# Fitting a minibinder to a Sutterella protein

How can a small helical protein cover a greasy patch of β-sheet while satisfying the charges around it? This site on the Tat pathway signal sequence domain protein from Sutterella posed that problem, with exposed leucine, isoleucine, valine and methionine side chains lying beside arginines and an acidic loop.

The target sequence: MTSASFRGLAALAAALMLTGCATEPESPELFFWVKPGVRAALPDSPCGADMTENAILTAVRDGRTERLLTVRACRGGLMSLDVMTLTGMALMSVTYDGTMLVSTNYVPLPKELRAEQIVADILMGTLPAEAWTTLPSGYHLRIEEKSRTLVDGDGAEIERFTYADGPRGPRLASLRHEAFGYSIAFRYLEDPAVPDSTADKPGPDEEKAQ

The starting minibinder, 69 residues long: MTLKEYFKKLRERYGDEVARQQFIEIYEAFRKVDIETGEKPLTDEEFEEIYKKHFPDLKTLEERKKEKQ

Predicted starting complex, target first:
């Protein structure tokens, strides 16, 4: 019967494809570069409490300095990040909920400016170190009083984060990525906070009926 | 989103004064960064022009300054 032969052939082809895929290490579909040639997955929980955090970033690479306004928010476990010039032109928008990262580039951007890399730097510097279970074997965050250091399996520094006092505790003040050769400094803007009595009201992520 | 969209959302959620104060904070931070990096900061006139693009329906920054005097 031709139907049986066709089904048998299709099952064999599917098995071979599965076998072929199973012979290689699984790579994360959503990944960032820890350093050249080394991938890792992003953490699956990008947010703690709901928040809004705005900053002027001063990024330095190869002696060139860029100044960007970032607007970051967490609402209901969804992190959003908007990146724009100080004259107000949008460059990139990103959302990440721990499973799906969606990004829009409003202008052509260098390949090195992947949304996943920007999100990884922010999350590496802001999430509890314990959230970073996705690093390759032997890679870890070394915690110090006012800094974190991402180290590889030989103990070499990949990236260093420094912290300064903020209104809700220590905040990421700078990072230096040794493996990719750049640094970022953060100058935070005050939250667009409402008066104390309105703190009993919904945050920025809730619509008011009144 | 653009900065224009950002301020529109702030005005809708928190009102005009919160959005205006956020604009001022951005402006002052930008000037500090320019000074720290050896760039020429925007003048008050240049920043007023940018402000007017975002808040064409509100009093200018200069008008508000006169009211506080």
């Amino acid at each position: 019967m031709t139907s049986a032969s066709f089904r048998g052939l299709a099952a064999l082809a599917a098995a071979l494809m599965l076998t072929g895929c199973a012979t290689e290490p699984e790579s994360p579909e959503l990944f960032f570069w820890v350093k050249p040639g080394v991938r890792a997955a992003l953490p699956d929980s990008p947010c703690g409490a709901d928040m809004t955090e705005n900053a002027i970033l001063t990024a330095v690479r190869d002696g060139r300095t860029e100044r960007l306004l970032t607007v970051r928010a967490c609402r209901g476990g969804l992190m959003s990040l908007d990146v724009m010039t100080l004259t107000g032109m949008a460059l990139m928008s990103v959302t990440y909920d721990g499973t799906m990262l969606v990004s829009t580039n409003y202008v052509p951007l260098p390949k090195e400016l992947r949304a996943e890399q920007i999100v990884a730097d922010i999350l590496m510097g802001t999430l509890p170190a314990e959230a970073w279970t996705t690093l390759p074997s032997g890679y870890h965050l070394r915690i110090e009083e006012k800094s974190r250091t991402l180290v590889d399996g030989d103990g070499a520094e990949i990236e260093r984060f420094t912290y300064a006092d903020g209104p809700r505790g220590p905040r990421l003040a700078s990072l230096r990525h040794e493996a990719f050769g750049y640094s970022i400094a953060f100058r935070y803007l005050e939250d667009p906070a409402v008066p104390d009595s309105t703190a009993d009201k919904p945050g920025p992520d809730e619509e008011k009926a009144q | 989103m653009t900065l224009k969209e950002y301020f529109k959302k702030l005005r809708e959620r928190y009102g005009d004064e919160v959005a205006r104060q956020q604009f001022i904070e951005i402006y002052e931070a930008f000037r500090k960064v320019d000074i720290e990096t050896g760039e020429k900061p925007l003048t008050d006139e240049e920043f007023e022009e940018i402000y007017k693009k975002h808040f064409p329906d509100l009093k200018t920054l200069e008008e508000r300054k006169k009211e506080k005097q």

In each round, a script made one or more substitutions in the running best, and the variant was compared with it. All structures and binding outcomes here were predicted by computation, and none was measured.

## Round 1: Y14R and I26H

In the starting binder, Tyr14 rested against target Val194, and Ile26 against target Leu189. Together, Y14R and I26H hurt predicted binding, so the starting design stayed.

The variant could not be placed reliably on the target. Both substitutions put more polar groups beside hydrophobic partners, a plausible cost, though neither was tested alone.

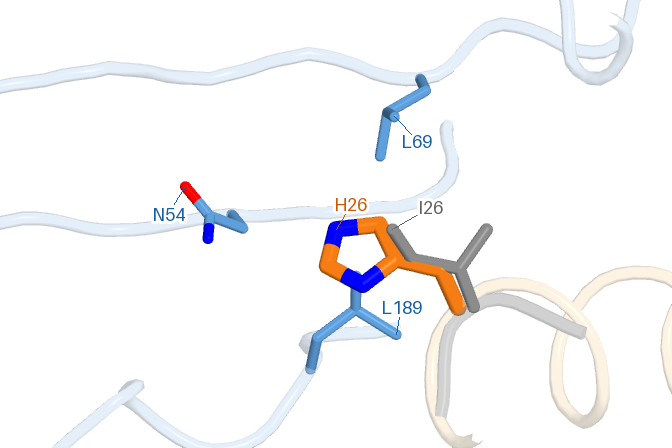
I26H overlaid on the earlier pose near target Asn54, Leu69 and Leu189, with the old side chain gray, the new one orange and target residues blue. These views use one predicted model apiece and draw its polar contacts as dashes; a bond that most other predictions lack is treated as absent in the text.

## Round 2: V18A and E25K

On the binder's second helix, Val18 touched target Pro192, while Glu25 lay against target Leu189 and Glu190 and hydrogen-bonded to the latter's backbone. Consider V18A with E25K, which improved modelled binding and became the running best.

Ala18 only grazed Pro192, and Lys25 only grazed Leu189. Elsewhere, binder Phe30 gained contact with target Ile56, and binder Lys32 no longer sat close to the like charge of target Arg187. Removing a negative charge beside the acidic loop may also have helped.

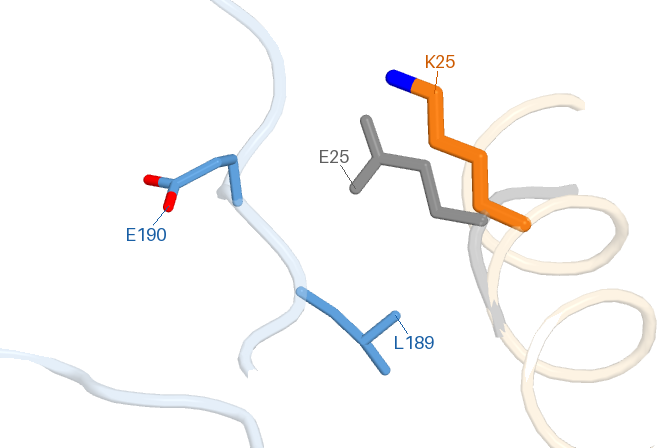
E25K beside target Leu189 and Glu190.

## Round 3: Y6R, Y27F and E39S

Binder Tyr6 hydrogen-bonded to target Asn54 and touched Val71. Tyr27 met target Leu86 through packing and a hydrogen bond to its backbone, and Glu39 leaned on target Arg67. In the prediction, these substitutions seemed to hurt binding badly, and they were dropped.

No dependable pose emerged. Arginine may be a poor replacement for an aromatic ring over a greasy sheet, but the other changes could share the blame.

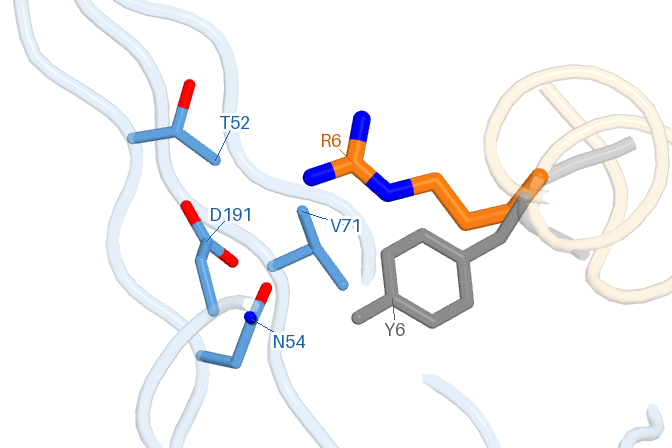
Y6R overlaid on the earlier pose, with target Thr52, Asn54, Val71 and Asp191.

## Round 4: Y6M, A29G and D34E

Binder Tyr6 still contacted target Asn54 and Val71. Ala29 brushed target Ile56, Arg187 and Leu189, and Asp34 formed a salt bridge with target Arg67. Engineered into the running best, the substitutions greatly loosened predicted binding and were discarded.

The binder's placement was uncertain. Methionine lacks tyrosine's hydroxyl, glycine can destabilize a helix, and glutamate holds its charge farther out than aspartate. Any of these might have mattered.

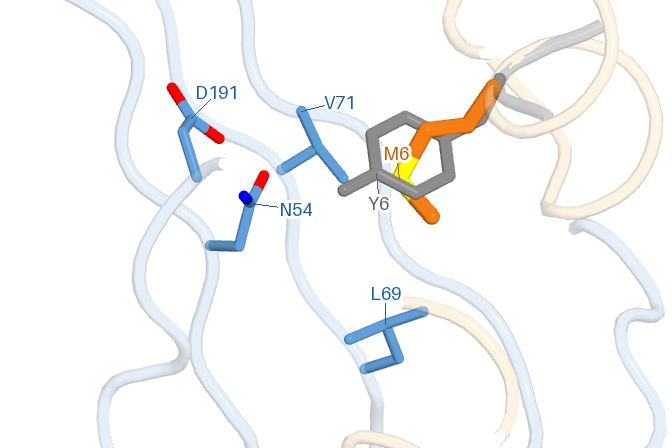
Y6M overlaid on the earlier pose, with target Asn54, Leu69, Val71 and Asp191.

## Round 5: T37S

Thr37, late in the binder's second helix, made glancing contact with target Thr58 and Arg67. The T37S variant was expected to bind less strongly and was not kept.

It had no convincing docked position, and such light contacts did not explain why losing a methyl group mattered.

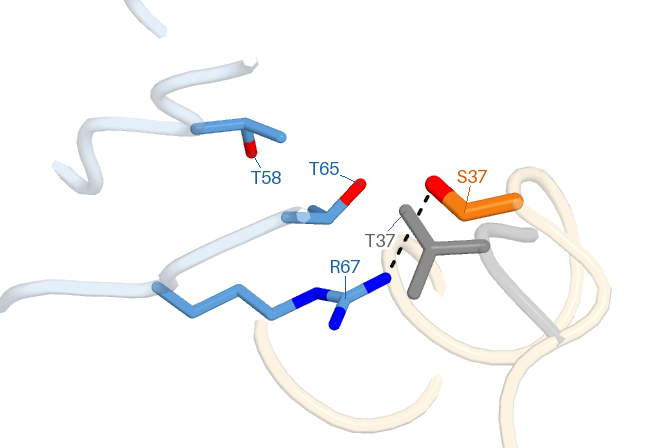
T37S near target Thr58, Thr65 and Arg67.

## Round 6: V33G, T37S and L42Y

Binder Val33 pressed against target Arg67 and Arg187, Thr37 skimmed target Thr58 and Arg67, and loop residue Leu42 touched target Leu86. The computed verdict on the trio was improved binding, and all three were carried forward.

Both the Gly33 backbone and Ser37 now hydrogen-bonded to Arg67, while Tyr42 kept the Leu86 contact. Binder Tyr6 gained packing against target Leu69 but lost its hydrogen bond to target Asn54. Removing the valine may have let Arg67 approach the helix, which would explain why serine fared differently here than alone.

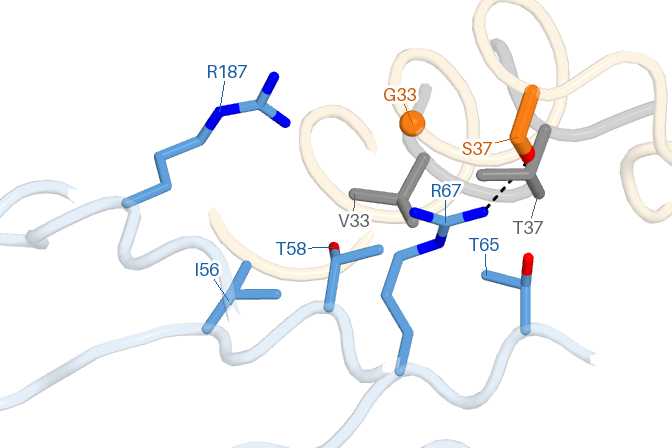
V33G and T37S with target Ile56, Thr58, Thr65, Arg67 and Arg187.

## Round 7: S37R

Binder Ser37 held its new hydrogen bond to target Arg67. Changing it to arginine hurt predicted binding severely, so serine stayed.

Arg37 only brushed target Thr58, Val60 and Thr65, and the bond from binder Gly33 to Arg67 vanished too. A long, positive side chain probably crowded or repelled the target's arginine.

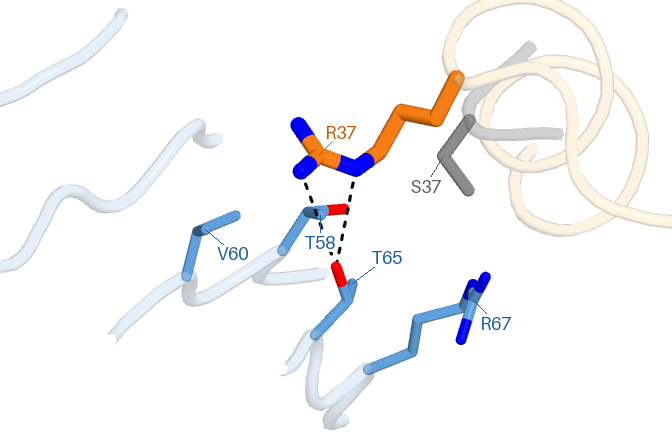
S37R among target Thr58, Val60, Thr65 and Arg67.

## Round 8: G33T and E39K

The binder's Gly33 backbone bonded to target Arg67, while Glu39 made a salt bridge to that arginine and touched target Thr65. Consider G33T with E39K, which made modelled binding much worse and was rejected.

No trustworthy complex was obtained. Threonine restored bulk near Arg67 and lysine reversed a complementary charge, so either could have disrupted this corner.

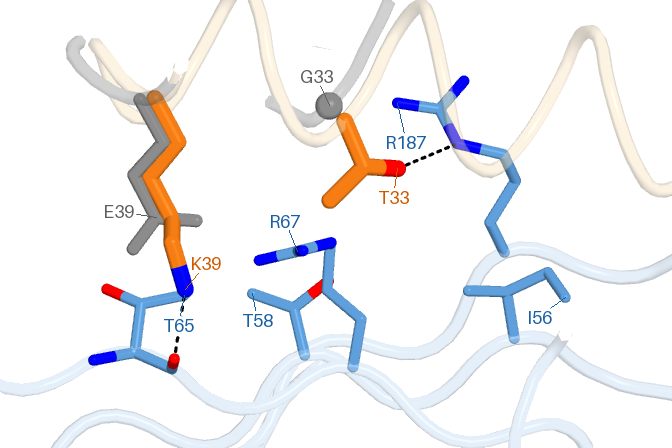
E39K and G33T with target Ile56, Thr58, Thr65, Arg67 and Arg187.

## Round 9: M1F, F30T and D34T

Binder Met1 lay against target Val71 and Asp82, its backbone bonding to Asp82 and Ser93. Phe30 nestled among target Ile56, Arg67, Leu68 and Leu86, and Asp34 paired with Arg67. The set seemed to hurt predicted binding greatly and was left behind.

The pose was unresolved. Losing both a broad aromatic contact and a salt bridge was a likely cause, though M1F could have contributed.

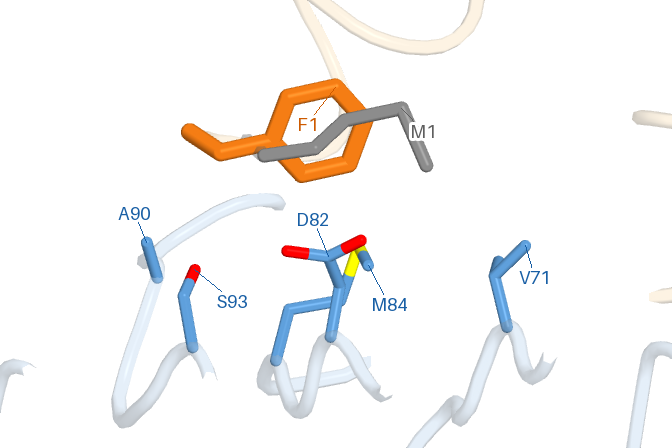
M1F with target Val71, Asp82, Met84, Ala90 and Ser93.

## Round 10: Y27M

By now, binder Tyr27 had no consistent contact with the target. Introduced into the running best, Y27M tightened predicted binding and was retained.

Met27 had no stable partner either, but binder Ile50 gained contact with target Leu86, while Tyr14 lost contact with target Val194. The benefit may have been indirect, through repacking of the binder's helices.

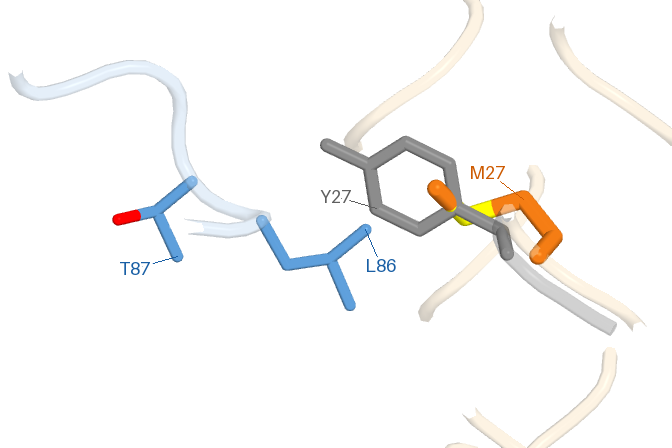
Y27M near target Leu86 and Thr87.

## Round 11: L3F and Q22N

Binder Leu3 sat against target Met84, Leu86 and Gly88. Gln22 hydrogen-bonded to the backbone of target Glu190 and touched Pro192. The double variant was predicted to bind far less strongly and was set aside.

Phe3 kept Met84 and Gly88 but traded Leu86 for target Leu69, while Asn22 made no lasting contact. Asparagine was perhaps too short to reach the loop, and the larger ring may have shifted the first helix.

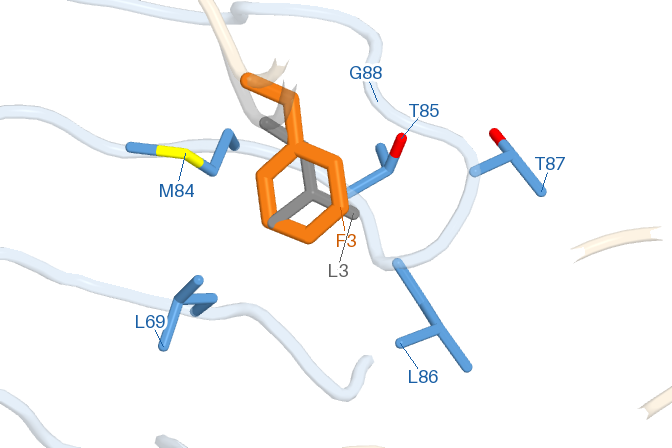
L3F, with the old binder overlaid on the new pose, beside target Leu69, Met84, Leu86 and Gly88.

## Round 12: L10T

Leu10, on the binder's first helix, rested on target Pro192. The computed verdict on L10T was worse binding, leaving the running best unchanged.

Thr10 scarcely reached the proline. The shorter, more polar side chain presumably gave up hydrophobic contact with nothing in this variant to compensate.

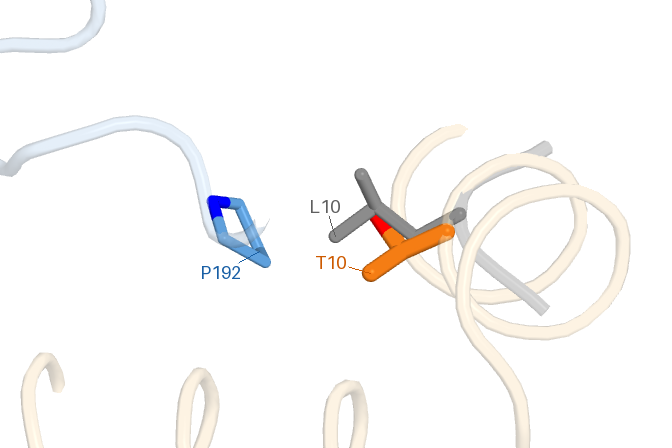
L10T beside target Pro192.

## Round 13: L3A, F30E and E36I

Binder Leu3 covered target Met84, Leu86 and Gly88, and Phe30 covered target Ile56, Arg67, Leu68 and Leu86. Glu36 formed a salt bridge with target Arg187. Replacing all three hurt modelled binding sharply, and the variant was dropped.

It lacked a reliable pose. Shrinking a leucine, placing charge on a greasy patch and removing an ion pair were all plausible costs.

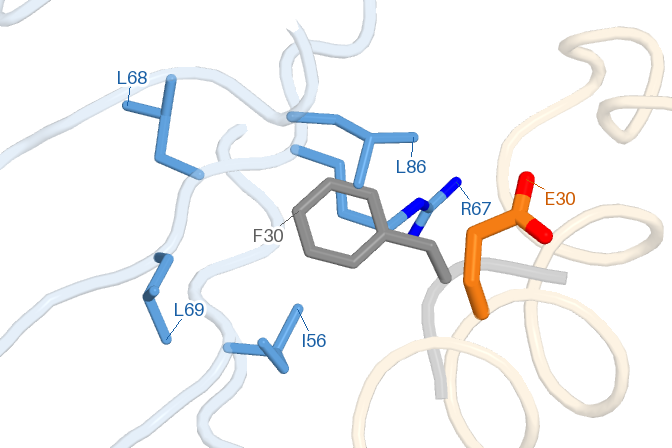
F30E overlaid on the earlier pose, with target Ile56, Arg67, Leu68, Leu69 and Leu86.

## Round 14: Y14F, G33Y and E39N

Binder Tyr14 touched target Pro192, Gly33 bonded to target Arg67, and Glu39 lay against target Thr65. Consider this combination, which worsened expected binding by a wide margin and went no further.

The complex could not be modelled with confidence. A tyrosine at position 33 may have blocked Arg67's approach, although that change was not isolated.

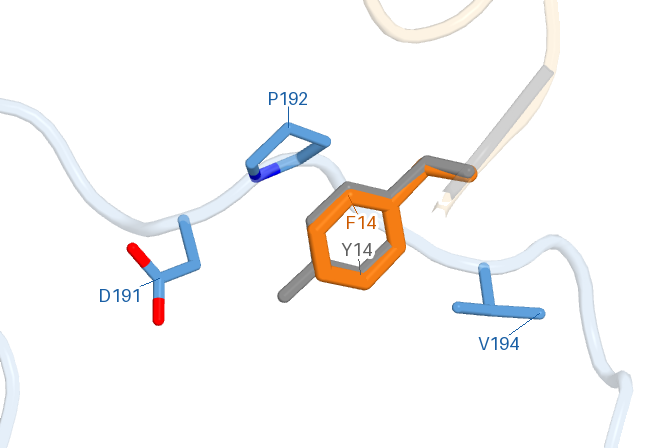
Y14F overlaid on the earlier pose, with target Asp191, Pro192 and Val194.

## Round 15: F55M

Phe55 sat in a binder loop without persistent target contact. F55M seemed binding-neutral in the prediction, so phenylalanine stayed.

Met55 found no regular partner either, suggesting that this hydrophobic swap lay outside the working interface.

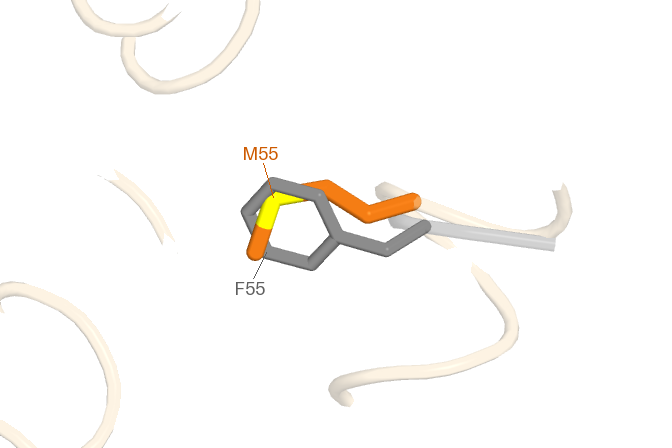
F55M, with no target residue close enough to draw.

## Round 16: T2E and F30E

Binder Thr2 lightly touched target Met84, Gly88 and Ala90, while Phe30 remained among target Ile56, Arg67, Leu68 and Leu86. Built into the running best, the two glutamates loosened predicted binding drastically and were rejected.

No credible pose was found. Every variant lacking Phe30 had fared this way, which pointed to the ring's importance, though each carried other substitutions.

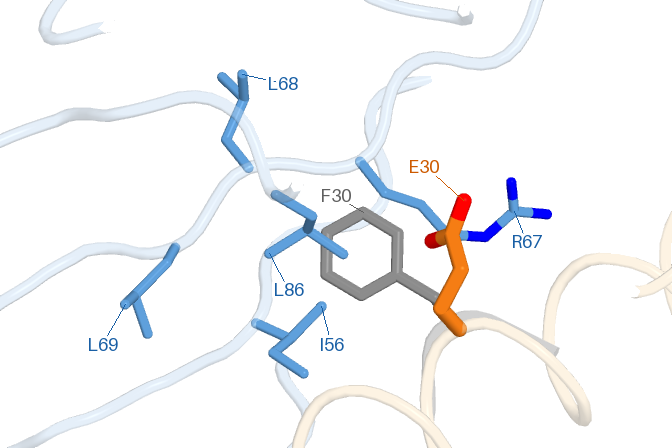
F30E with target Ile56, Arg67, Leu68, Leu69 and Leu86.

## Round 17: L10T, Q22R and H54N

Binder Leu10 and Gln22 both touched target Pro192, and Gln22 also bonded to the target's Glu190 backbone. His54, on the binder's third helix, had no consistent target contact. The triple variant was expected to bind more strongly and became the running best.

Arg22 kept the backbone bond and added a salt bridge to target Asp191, while the binder's Thr10 and Asn54 made no stable contacts. Binder Tyr6 regained its hydrogen bond to target Asn54 and also reached target Met84. Since L10T alone had been unfavorable, the new charge pair was a likely source of the gain, though H54N may have contributed.

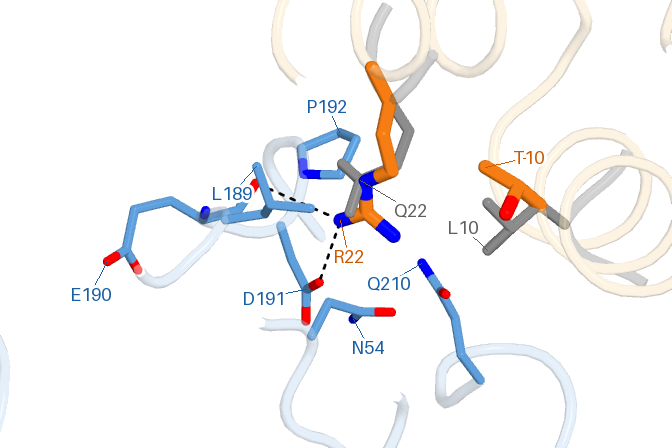
Q22R and L10T with target Asn54, Leu189, Glu190, Asp191, Pro192 and Gln210.

## What this target wants from a binder

The overall best came from round 17 and carried L10T, V18A, Q22R, E25K, Y27M, V33G, T37S, L42Y and H54N. It was predicted to bind far better than the start, with a confidently modelled interface.

Its sequence: MTLKEYFKKTRERYGDEAARQRFIKIMEAFRKGDIESGEKPYTDEEFEEIYKKNFPDLKTLEERKKEKQ

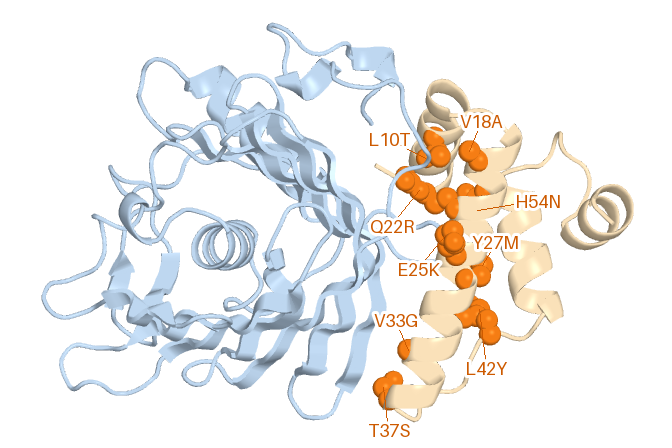
The final complex, with the target pale blue, the binder pale orange and side chains that differ from the start as orange spheres.

The predictions favored hydrophobic cover for the sheet and the target's Leu86 loop. Binder Met1, Leu3, Tyr6, Ile26 and Phe30 supplied it, with Met27, Tyr42 and Ile50 gathered around Leu86. Hydrogen bonds from Tyr6 and the backbones of Met1 and Leu3 secured the binder's N-terminal end.

Around target Arg67 and Arg187, they favored small residues and negative charge: glycine at binder position 33, serine at 37 alongside it, and Asp34 and Glu36 for salt bridges. At the target's acidic loop, they favored a long, positive hydrogen-bond donor at binder position 22, with Tyr14 and Ala18 against target Pro192.

They disfavored bulk or positive charge near target Arg67, polar replacements for binder Ile26 or Phe30, and the loss of Leu3 or Tyr6. Most of those warnings came from combined substitutions, so they apply more firmly to each patch than to any single position.